# Mutating a minibinder against cyclic pyranopterin monophosphate synthase

The target is cyclic pyranopterin monophosphate synthase from Acidobacteriota.

Target sequence: MTLTHLDPEGRPRMVDVSAKAPTRRRAVAAGYLALCPECAEALATGGGPKGDPWSTARIAAVLGAKRTGDLIPLAHPLPLEAVTVEHRFDPALRRAWLRAEVSLEGRTGVEMEALTAVSVGLLALYDMLKAVSHRMEVGPVRLLLKEGGRRGRIQEAWEDCPWQE

Starting binder: GATPEQIEAFRRDLLEADREVRAAQRDPGDPNAPLVRRSRPRTGREVMDAADALAREYGIPKADPQRVVVDNGIDLDAVGYLLALRQ

Predicted complex (target, then binder):
Amino acid sequence: MTLTHLDPEGRPRMVDVSAKAPTRRRAVAAGYLALCPECAEALATGGGPKGDPWSTARIAAVLGAKRTGDLIPLAHPLPLEAVTVEHRFDPALRRAWLRAEVSLEGRTGVEMEALTAVSVGLLALYDMLKAVSHRMEVGPVRLLLKEGGRRGRIQEAWEDCPWQE
Amino acid sequence: GATPEQIEAFRRDLLEADREVRAAQRDPGDPNAPLVRRSRPRTGREVMDAADALAREYGIPKADPQRVVVDNGIDLDAVGYLLALRQ
């Protein structure tokens, strides 16, 4: 037992410090970069001398997930076990989508890692396309799934999102 | 240009490197753990530079190491580790 607080009379109070048991934690986030027509056309034609924009963005997303503890002040560095980043291009709506799935066994959720992955990946995509035009909008970015916490599985629908579940 | 055999050789080696990196991360006493730590890319630039160097080592296009990494869920430390093993 570890003392952590004082009662109103200033005496030490024993707090139940039973840490959350480690569980399989998983989270999924998705979001998109909204593209002007010129950037959408550039993306549709694929990579060039600079390499593949999608692969670059997905690597950035993995880095974002792994570095969340350096960026989000209350997030601790976590030994992530799996980070999977998918992409889809919607040329009709000019949306460049990323989806990040993060998992580990641990005592805290990984939703911030998933959200950071998508956010950083979309910024990298912006960076790859900005020579064409700056007329792009980053986001929205949303949490789609969180599981392994005390509340079990939390899942949010996003009708526009090209991935289900 | 790269042949399918060159790309597959890279993919195979990278997958093996990934398995070794993950094992070393779980066990500090793993014989590979010191090299895994020393070869870890510290920045996104270092990841990209290591991928580019691997492309040259395997004679494959610049984009292919990046694509193989993300398509197969490879730990980014494996990019640095495989490069170190090739040097």

All structures and outcomes here are computed predictions, untested by experiment.

## Round 1: Gln25Ala/Asp27Ser/Pro41Leu

With Gln25Ala/Asp27Ser/Pro41Leu, the reference, for now the starting design, is predicted to remain by far the better binder. Binder Gln25 and Asp27 make no lasting target contact, and its loop residue Pro41 only grazes target Arg67. The variant has no reliable docked position, which the old contacts do not explain.

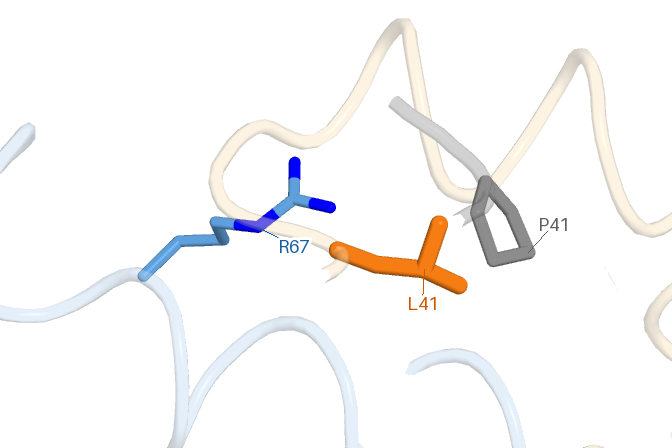
Pro41Leu overlaid on the earlier pose near target Arg67, with the old side chain gray, the new one orange and target residues blue. Throughout, dashed lines are the polar contacts of just the one model drawn; the description keeps to bonds found in a majority of the models.

## Round 2: Pro41Ile/Gln66Met/Asp71Glu

The predicted effect of Pro41Ile/Gln66Met/Asp71Glu on binding is strongly negative. On the binder's fourth helix, Gln66 hydrogen-bonds to target Thr56 and rests against Ile59, while binder Asp71 pairs with target Arg58. Methionine lacks the amide and glutamate moves the charge outward; either might unsettle the complex, as might the loop change.

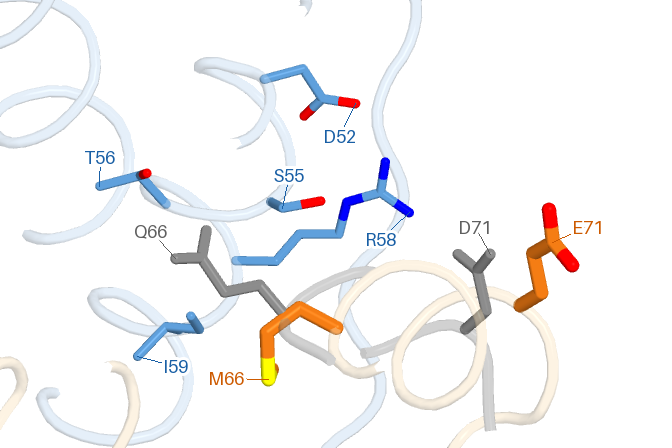
Gln66Met and Asp71Glu with target Thr56, Arg58 and Ile59.

## Round 3: Arg42Glu/Met48Lys/Gln66Asn

Swapped into the reference, Arg42Glu/Met48Lys/Gln66Asn severely impairs modelled binding, leaving no dependable pose. Binder Arg42 holds target Arg67 through its backbone, which glutamate could also do. Likelier liabilities are a charge where the binder's third helix covers target Ile59 with Met48, and an asparagine perhaps too short to reach target Thr56.

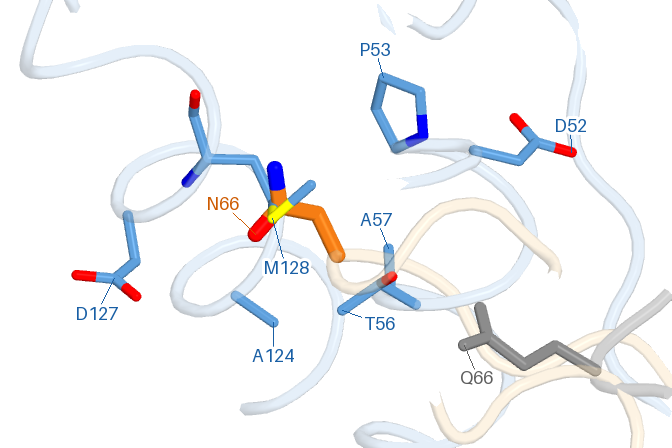
Gln66Asn overlaid on the earlier pose near target Asp52 and Thr56.

## Round 4: Met48Asn/Leu76Ser

Consider Met48Asn/Leu76Ser, which is predicted to worsen binding greatly. Binder Met48 and Leu76, the latter on the fifth helix, cover a hydrophobic patch of target Ile59, Val62 and Leu63. Smaller polar residues would bury it poorly, which may be why the binder no longer settles into place.

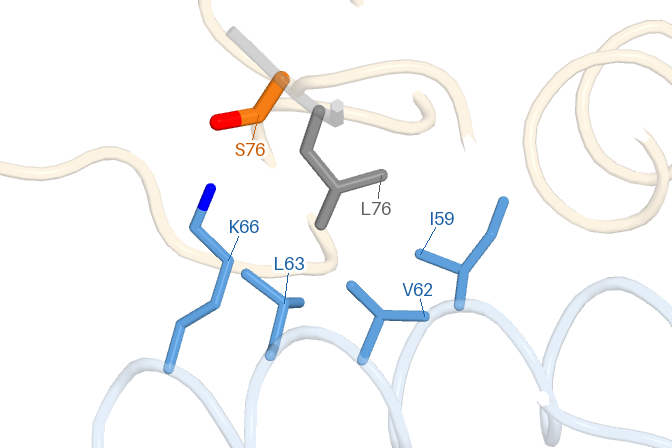
Leu76Ser overlaid on the earlier pose near target Ile59, Val62 and Leu63.

## Round 5: Pro41Leu/Gly44Pro/Arg67Trp

The Pro41Leu/Gly44Pro/Arg67Trp variant's predicted engagement with the target fades sharply, and its placement is uncertain. Tryptophan cannot replace binder Arg67's salt bridge to target Asp52. Binder Gly44 only brushes target Leu63, but proline there could strain the third helix, and Pro41 is also gone, so no single cause stands out.

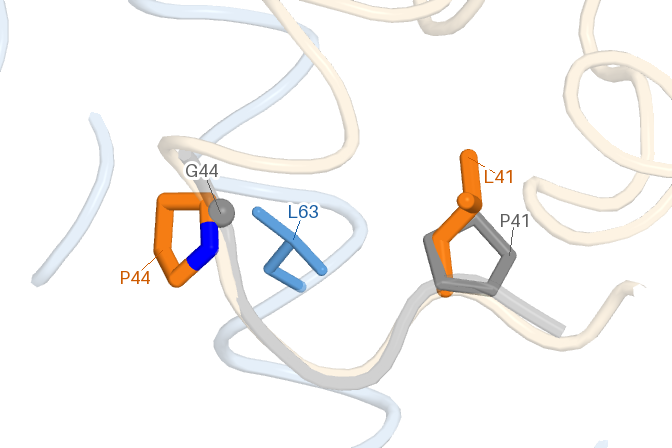
Gly44Pro and Pro41Leu overlaid on the earlier pose near target Leu63.

## Round 6: Arg42Gln/Met48Asp/Asp75Leu

If Arg42Gln/Met48Asp/Asp75Leu goes ahead, the reference is expected to bind much better than the variant, which finds no clear pose. Leucine removes binder Asp75's ion pair with target Lys66. Aspartate at binder position 48 would put a charge against target Ile59, probably a costly burial.

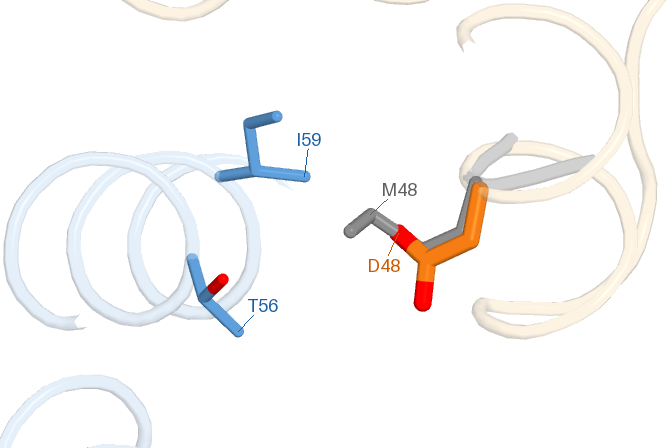
Met48Asp overlaid on the earlier pose near target Thr56 and Ile59.

## Round 7: Lys62Phe/Gly73Glu

The computed effect of Lys62Phe/Gly73Glu on binding is heavily negative, with no trustworthy complex. Binder Lys62 has no stable partner, and Gly73 just skims target Val83, so the contacts say little. The binder's loop may need a backbone conformation that glycine adopts more easily than glutamate.

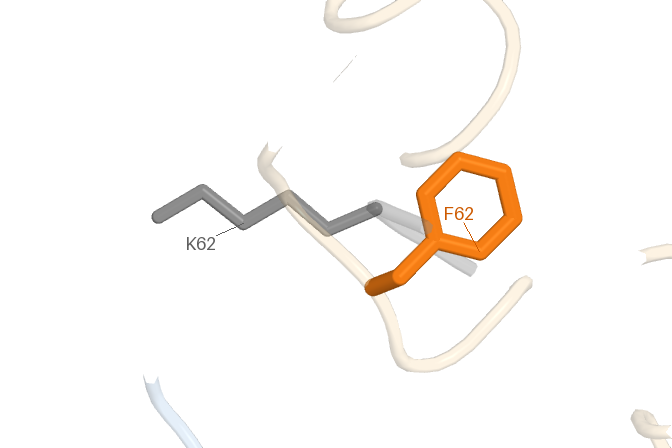
Lys62Phe overlaid on the earlier pose, with no target residue near enough to draw.

## Round 8: Ala63Tyr/Val70Met/Asp77Leu

Introduced into the reference, Ala63Tyr/Val70Met/Asp77Leu badly impairs predicted binding. Binder Val70 sits against target Arg58 and Ile59, binder Ala63 lightly touches target Asp52, and binder Asp77 has no regular partner. The docking becomes unreliable, perhaps because two larger side chains on the fourth helix hold it off the target.

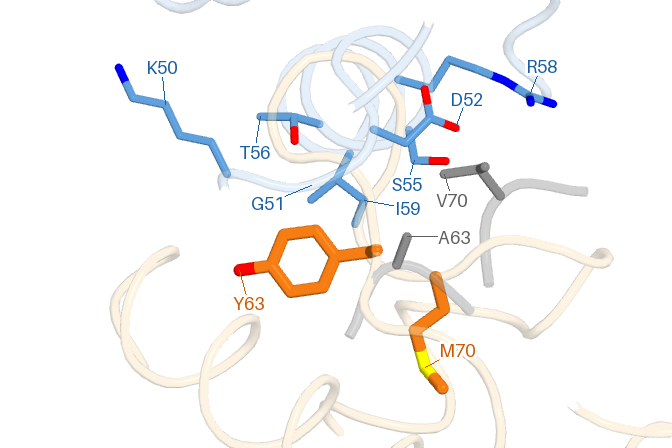
Val70Met and Ala63Tyr overlaid on the earlier pose near target Asp52, Arg58 and Ile59.

## Round 9: Asp30Ser/Lys62Phe

Take Asp30Ser/Lys62Phe, which is expected to worsen binding, though less drastically. Neither binder residue, loop Asp30 or helical Lys62, holds the target in the reference. The variant still lacks a convincing pose, for reasons the contacts do not reveal.

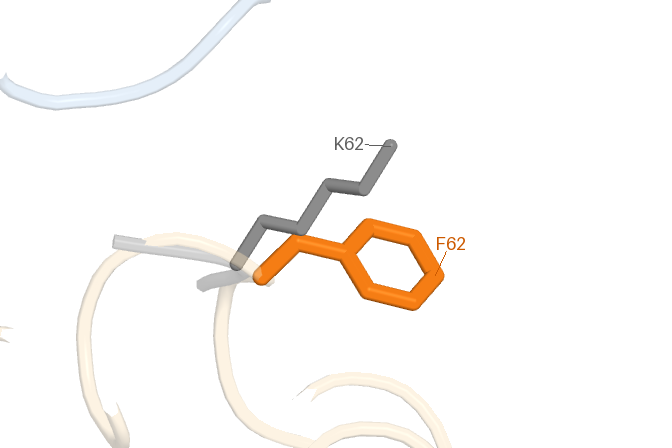
Lys62Phe, with no target residue near enough to draw.

## Round 10: Arg22His/Met48Phe/Gln66Trp

The Arg22His/Met48Phe/Gln66Trp variant's modelled hold on the target weakens greatly, and its pose is unresolved. Histidine may not reach the target Glu81 backbone that Arg22 bonds to from the binder's first helix. Two rigid rings also replace flexible side chains beside target Ile59 and could crowd it. The starting design remains the reference.

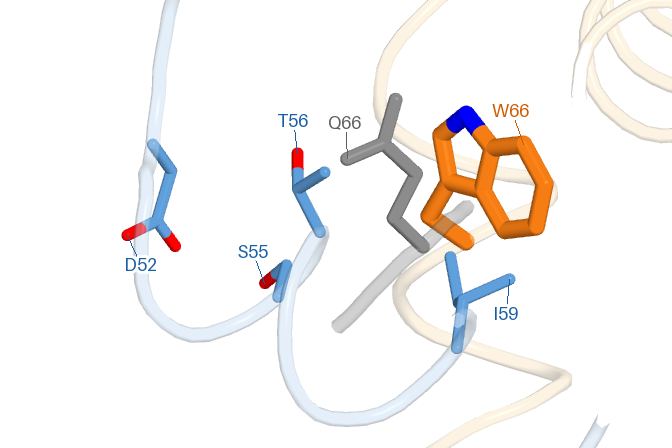
Gln66Trp with target Asp52, Ser55, Thr56 and Ile59.

## Round 11: Val36Ile/Pro65Ala/Val70Ala

If Val36Ile/Pro65Ala/Val70Ala goes ahead, the reference is predicted to be outperformed as a binder. Binder positions 36 and 65 make no sustained target contact before or after. Binder Ala70 lies against target Ser55 and Arg58, where valine met Arg58 and Ile59. Binder Val69 now covers target Ile59, while binder Gln66 leaves it and bonds to the target Asp52 backbone.

A smaller residue may let the fourth helix seat better, and removing proline may regularize that helix, but the contributions cannot be separated. All three mutations enter the new reference.

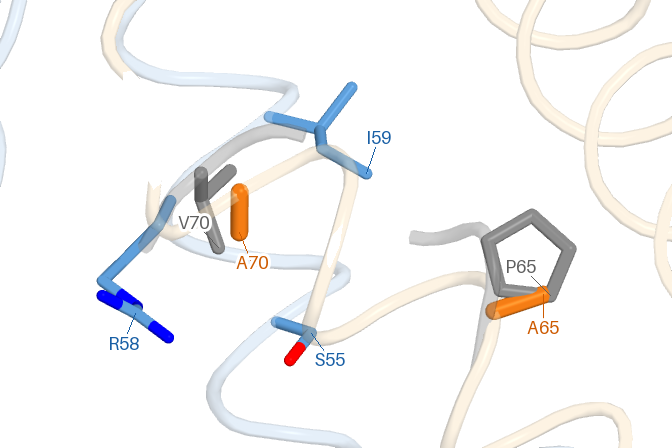
Val70Ala and Pro65Ala with target Ser55, Arg58 and Ile59.

## Round 12: Arg42Gln/Asp75Ala

The predicted effect of Arg42Gln/Asp75Ala on binding is about neutral. Binder Gln42 keeps the backbone bond to target Arg67, but alanine gives up the salt bridge to target Lys66. The binder's Arg22 and Arg67 also lose their links to target Glu81 and Asp52, respectively.

In possible compensation, binder Gln66 bonds to the target Lys50 backbone, and binder Ile74 meets target Glu81 and Ala82. The reference is unchanged.

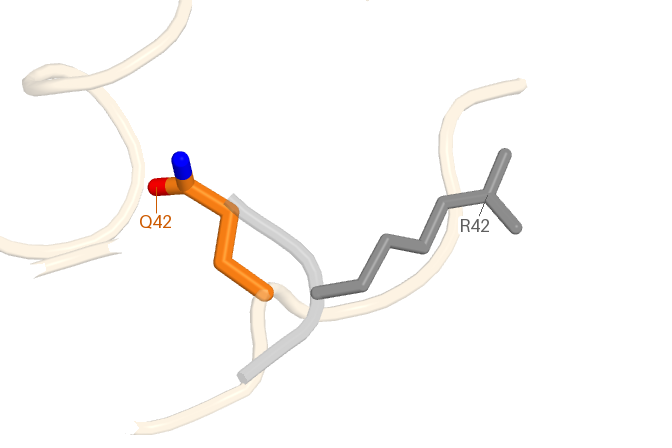
Arg42Gln, with no target residue near enough to draw.

## Round 13: Ala63Asn/Arg67Lys

Swapped into the reference, Ala63Asn/Arg67Lys leaves modelled binding essentially unaltered. Binder Asn63 keeps alanine's contact with target Gly51 and adds packing and a backbone-directed hydrogen bond at Asp52. Binder Lys67 retains the main-chain bond to target Ser55, but loses the Asp52 salt bridge and approaches the similarly charged target Arg58. Gain and loss may cancel, and neither mutation is kept.

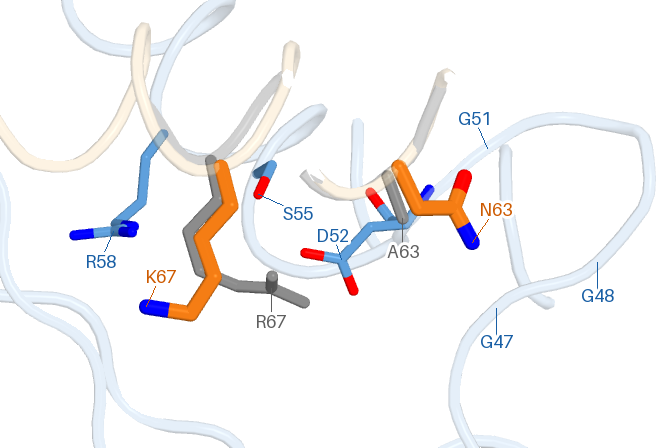
Ala63Asn and Arg67Lys with target Gly51, Asp52, Ser55 and Arg58.

## Round 14: Ala63Gly/Arg67Tyr

Consider Ala63Gly/Arg67Tyr, which is computed to worsen binding severely, leaving no credible pose. Glycine removes the binder methyl that touches target Gly51 and may loosen the helix. Tyrosine cannot form a salt bridge with target Asp52, but round 13 tolerated that loss, so ring bulk or helix flexibility may matter more.

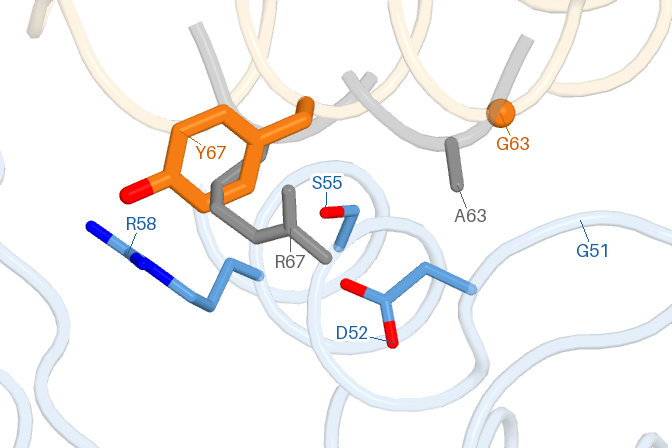
Arg67Tyr and Ala63Gly with target Gly51, Asp52, Ser55 and Arg58.

## Round 15: Pro41Gln/Arg67Thr/Gly73Met

The Pro41Gln/Arg67Thr/Gly73Met variant's predicted engagement drops steeply. Binder Thr67 hydrogen-bonds to target Ser55 but forfeits the Asp52 salt bridge, and binder Asp71 loses target Arg58. Binder Gln41 and Met73 find no persistent partners, although binder Asn72 now touches target Thr84. Losing both ion pairs may be too much, and replacing glycine may again disturb the loop.

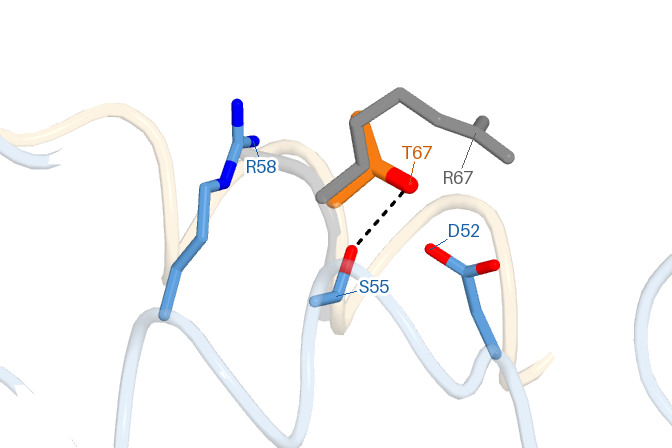
Arg67Thr with target Asp52, Ser55 and Arg58.

## Round 16: Lys62Leu/Ala70Leu/Leu76Ile

With Lys62Leu/Ala70Leu/Leu76Ile, the reference is expected to stay much the better binder. Binder Lys62, which by now bonds to the target Pro49 backbone and touches Gly51, loses both contacts as leucine. Binder Leu70 and Ile76 extend their packing to target Ile59 and Lys66, respectively, and binder Val47 also reaches Ile59.

However, binder Met48 leaves target Thr56, Val69 leaves target Ile59, and Gln66 releases the target Asp52 backbone. Bulk at position 70 may wedge the fourth helix out of its seat.

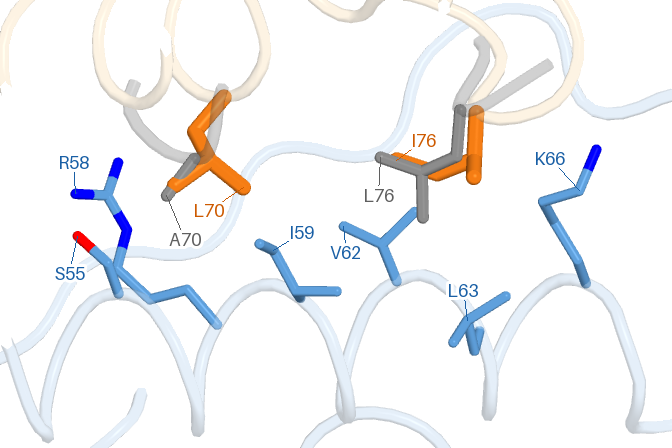
Ala70Leu and Leu76Ile with target Ser55, Arg58, Ile59, Val62, Leu63 and Lys66.

## Round 17: Ala51Ile/Lys62Phe

The predicted effect of Ala51Ile/Lys62Phe on binding is positive. On the binder's third helix, Ile51 just reaches target Ile59, where alanine had no steady contact. Binder Phe62 trades the Pro49 hydrogen bond for packing on target Lys50 and Gly51, a loop whose exposed backbone could suit a flat ring. Binder Gln66 regains target Thr56, and the binder's Ala70 backbone bonds to target Arg58.

Lys62Phe also featured in the losses of rounds 7 and 9, so any benefit probably depends on the accompanying mutations or the reseated helix. Both mutations join the reference.

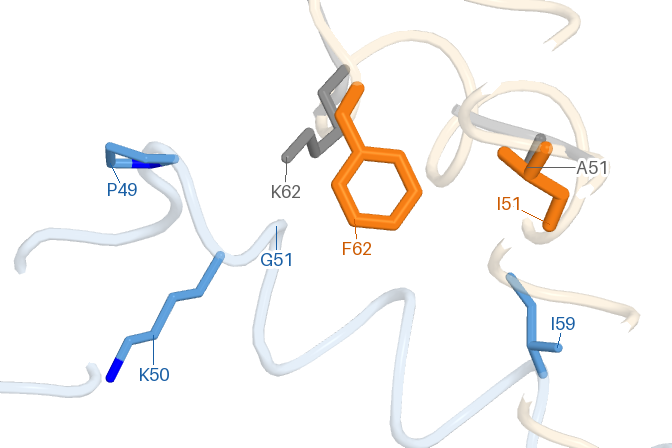
Lys62Phe and Ala51Ile with target Pro49, Lys50, Gly51 and Ile59.

## Round 18: Ala63Ser/Gln66Val/Asp75Lys

Placed in the reference, Ala63Ser/Gln66Val/Asp75Lys sharply impairs predicted binding. Binder Val66 only rests on target Ser55, giving up glutamine's contact with Gly51 and its hydrogen bonds to Asp52 and Thr56. Binder Ser63 keeps target Gly51 but loses Asp52. Binder Lys75 bonds to the target Leu80 backbone, while binder Asp77 takes over the salt bridge to target Lys66.

Binder Met48 also slips off target Thr56, and Phe62 off target Gly51. With the ion pair replaced, the lost glutamine is the likeliest cause, and the variant is dropped.

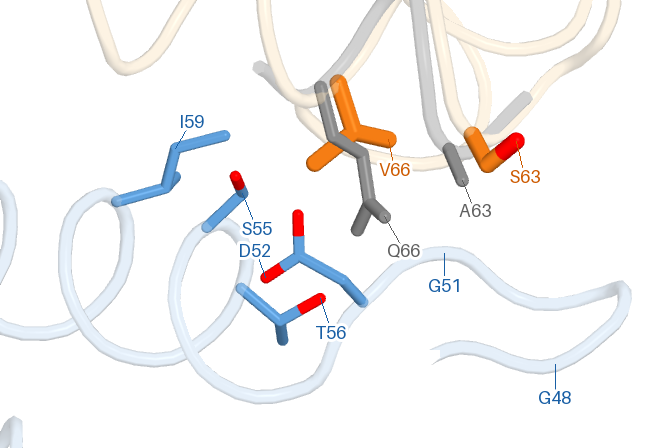
Gln66Val and Ala63Ser with target Gly51, Asp52, Ser55 and Thr56.

## What the target wants

The best design comes from round 17 and carries Val36Ile/Ala51Ile/Lys62Phe/Pro65Ala/Val70Ala. It is predicted to bind far better than the start, with a confidently modelled interface.

Final binder: GATPEQIEAFRRDLLEADREVRAAQRDPGDPNAPLIRRSRPRTGREVMDAIDALAREYGIPFADAQRVVADNGIDLDAVGYLLALRQ

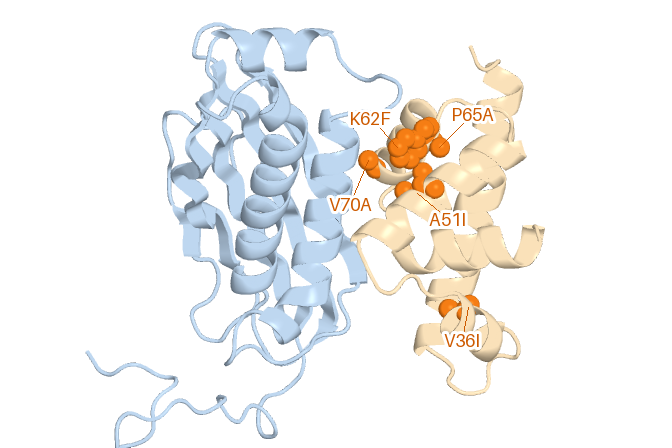
The final complex, with the target pale blue, the binder pale orange and side chains that differ from the start as orange spheres.

The predictions favor a binder that covers the target helix from Ser55 to Arg67 and the loop before it, though every round combined mutations, so single-position preferences are inferences. Target Ile59, Val62 and Leu63 call for aliphatic side chains, supplied by binder Met48, Val69 and Leu76. The binder's fourth helix does best with a small residue at 70, alanine or asparagine at 63, and glutamine at 66 to bridge target Asp52 and Thr56. Given that seating and Ile51, phenylalanine at 62 fits against target Lys50 and Gly51.

Around this core, binder Arg67, Asp71 and Asp75 complement target Asp52, Arg58 and Lys66, respectively. The first and last of these pairs can be traded for other contacts, as can binder Arg22's bond to target Glu81. Binder position 42 works through its backbone and accepts glutamine.

The predictions argue against polar or aromatic residues at binder position 48, serine at 76, bulk at 70, rings at 63 or 67, and replacing Gln66. Variants that replace binder Pro41 or Gly73 also consistently fare badly, so those loop residues are best left alone.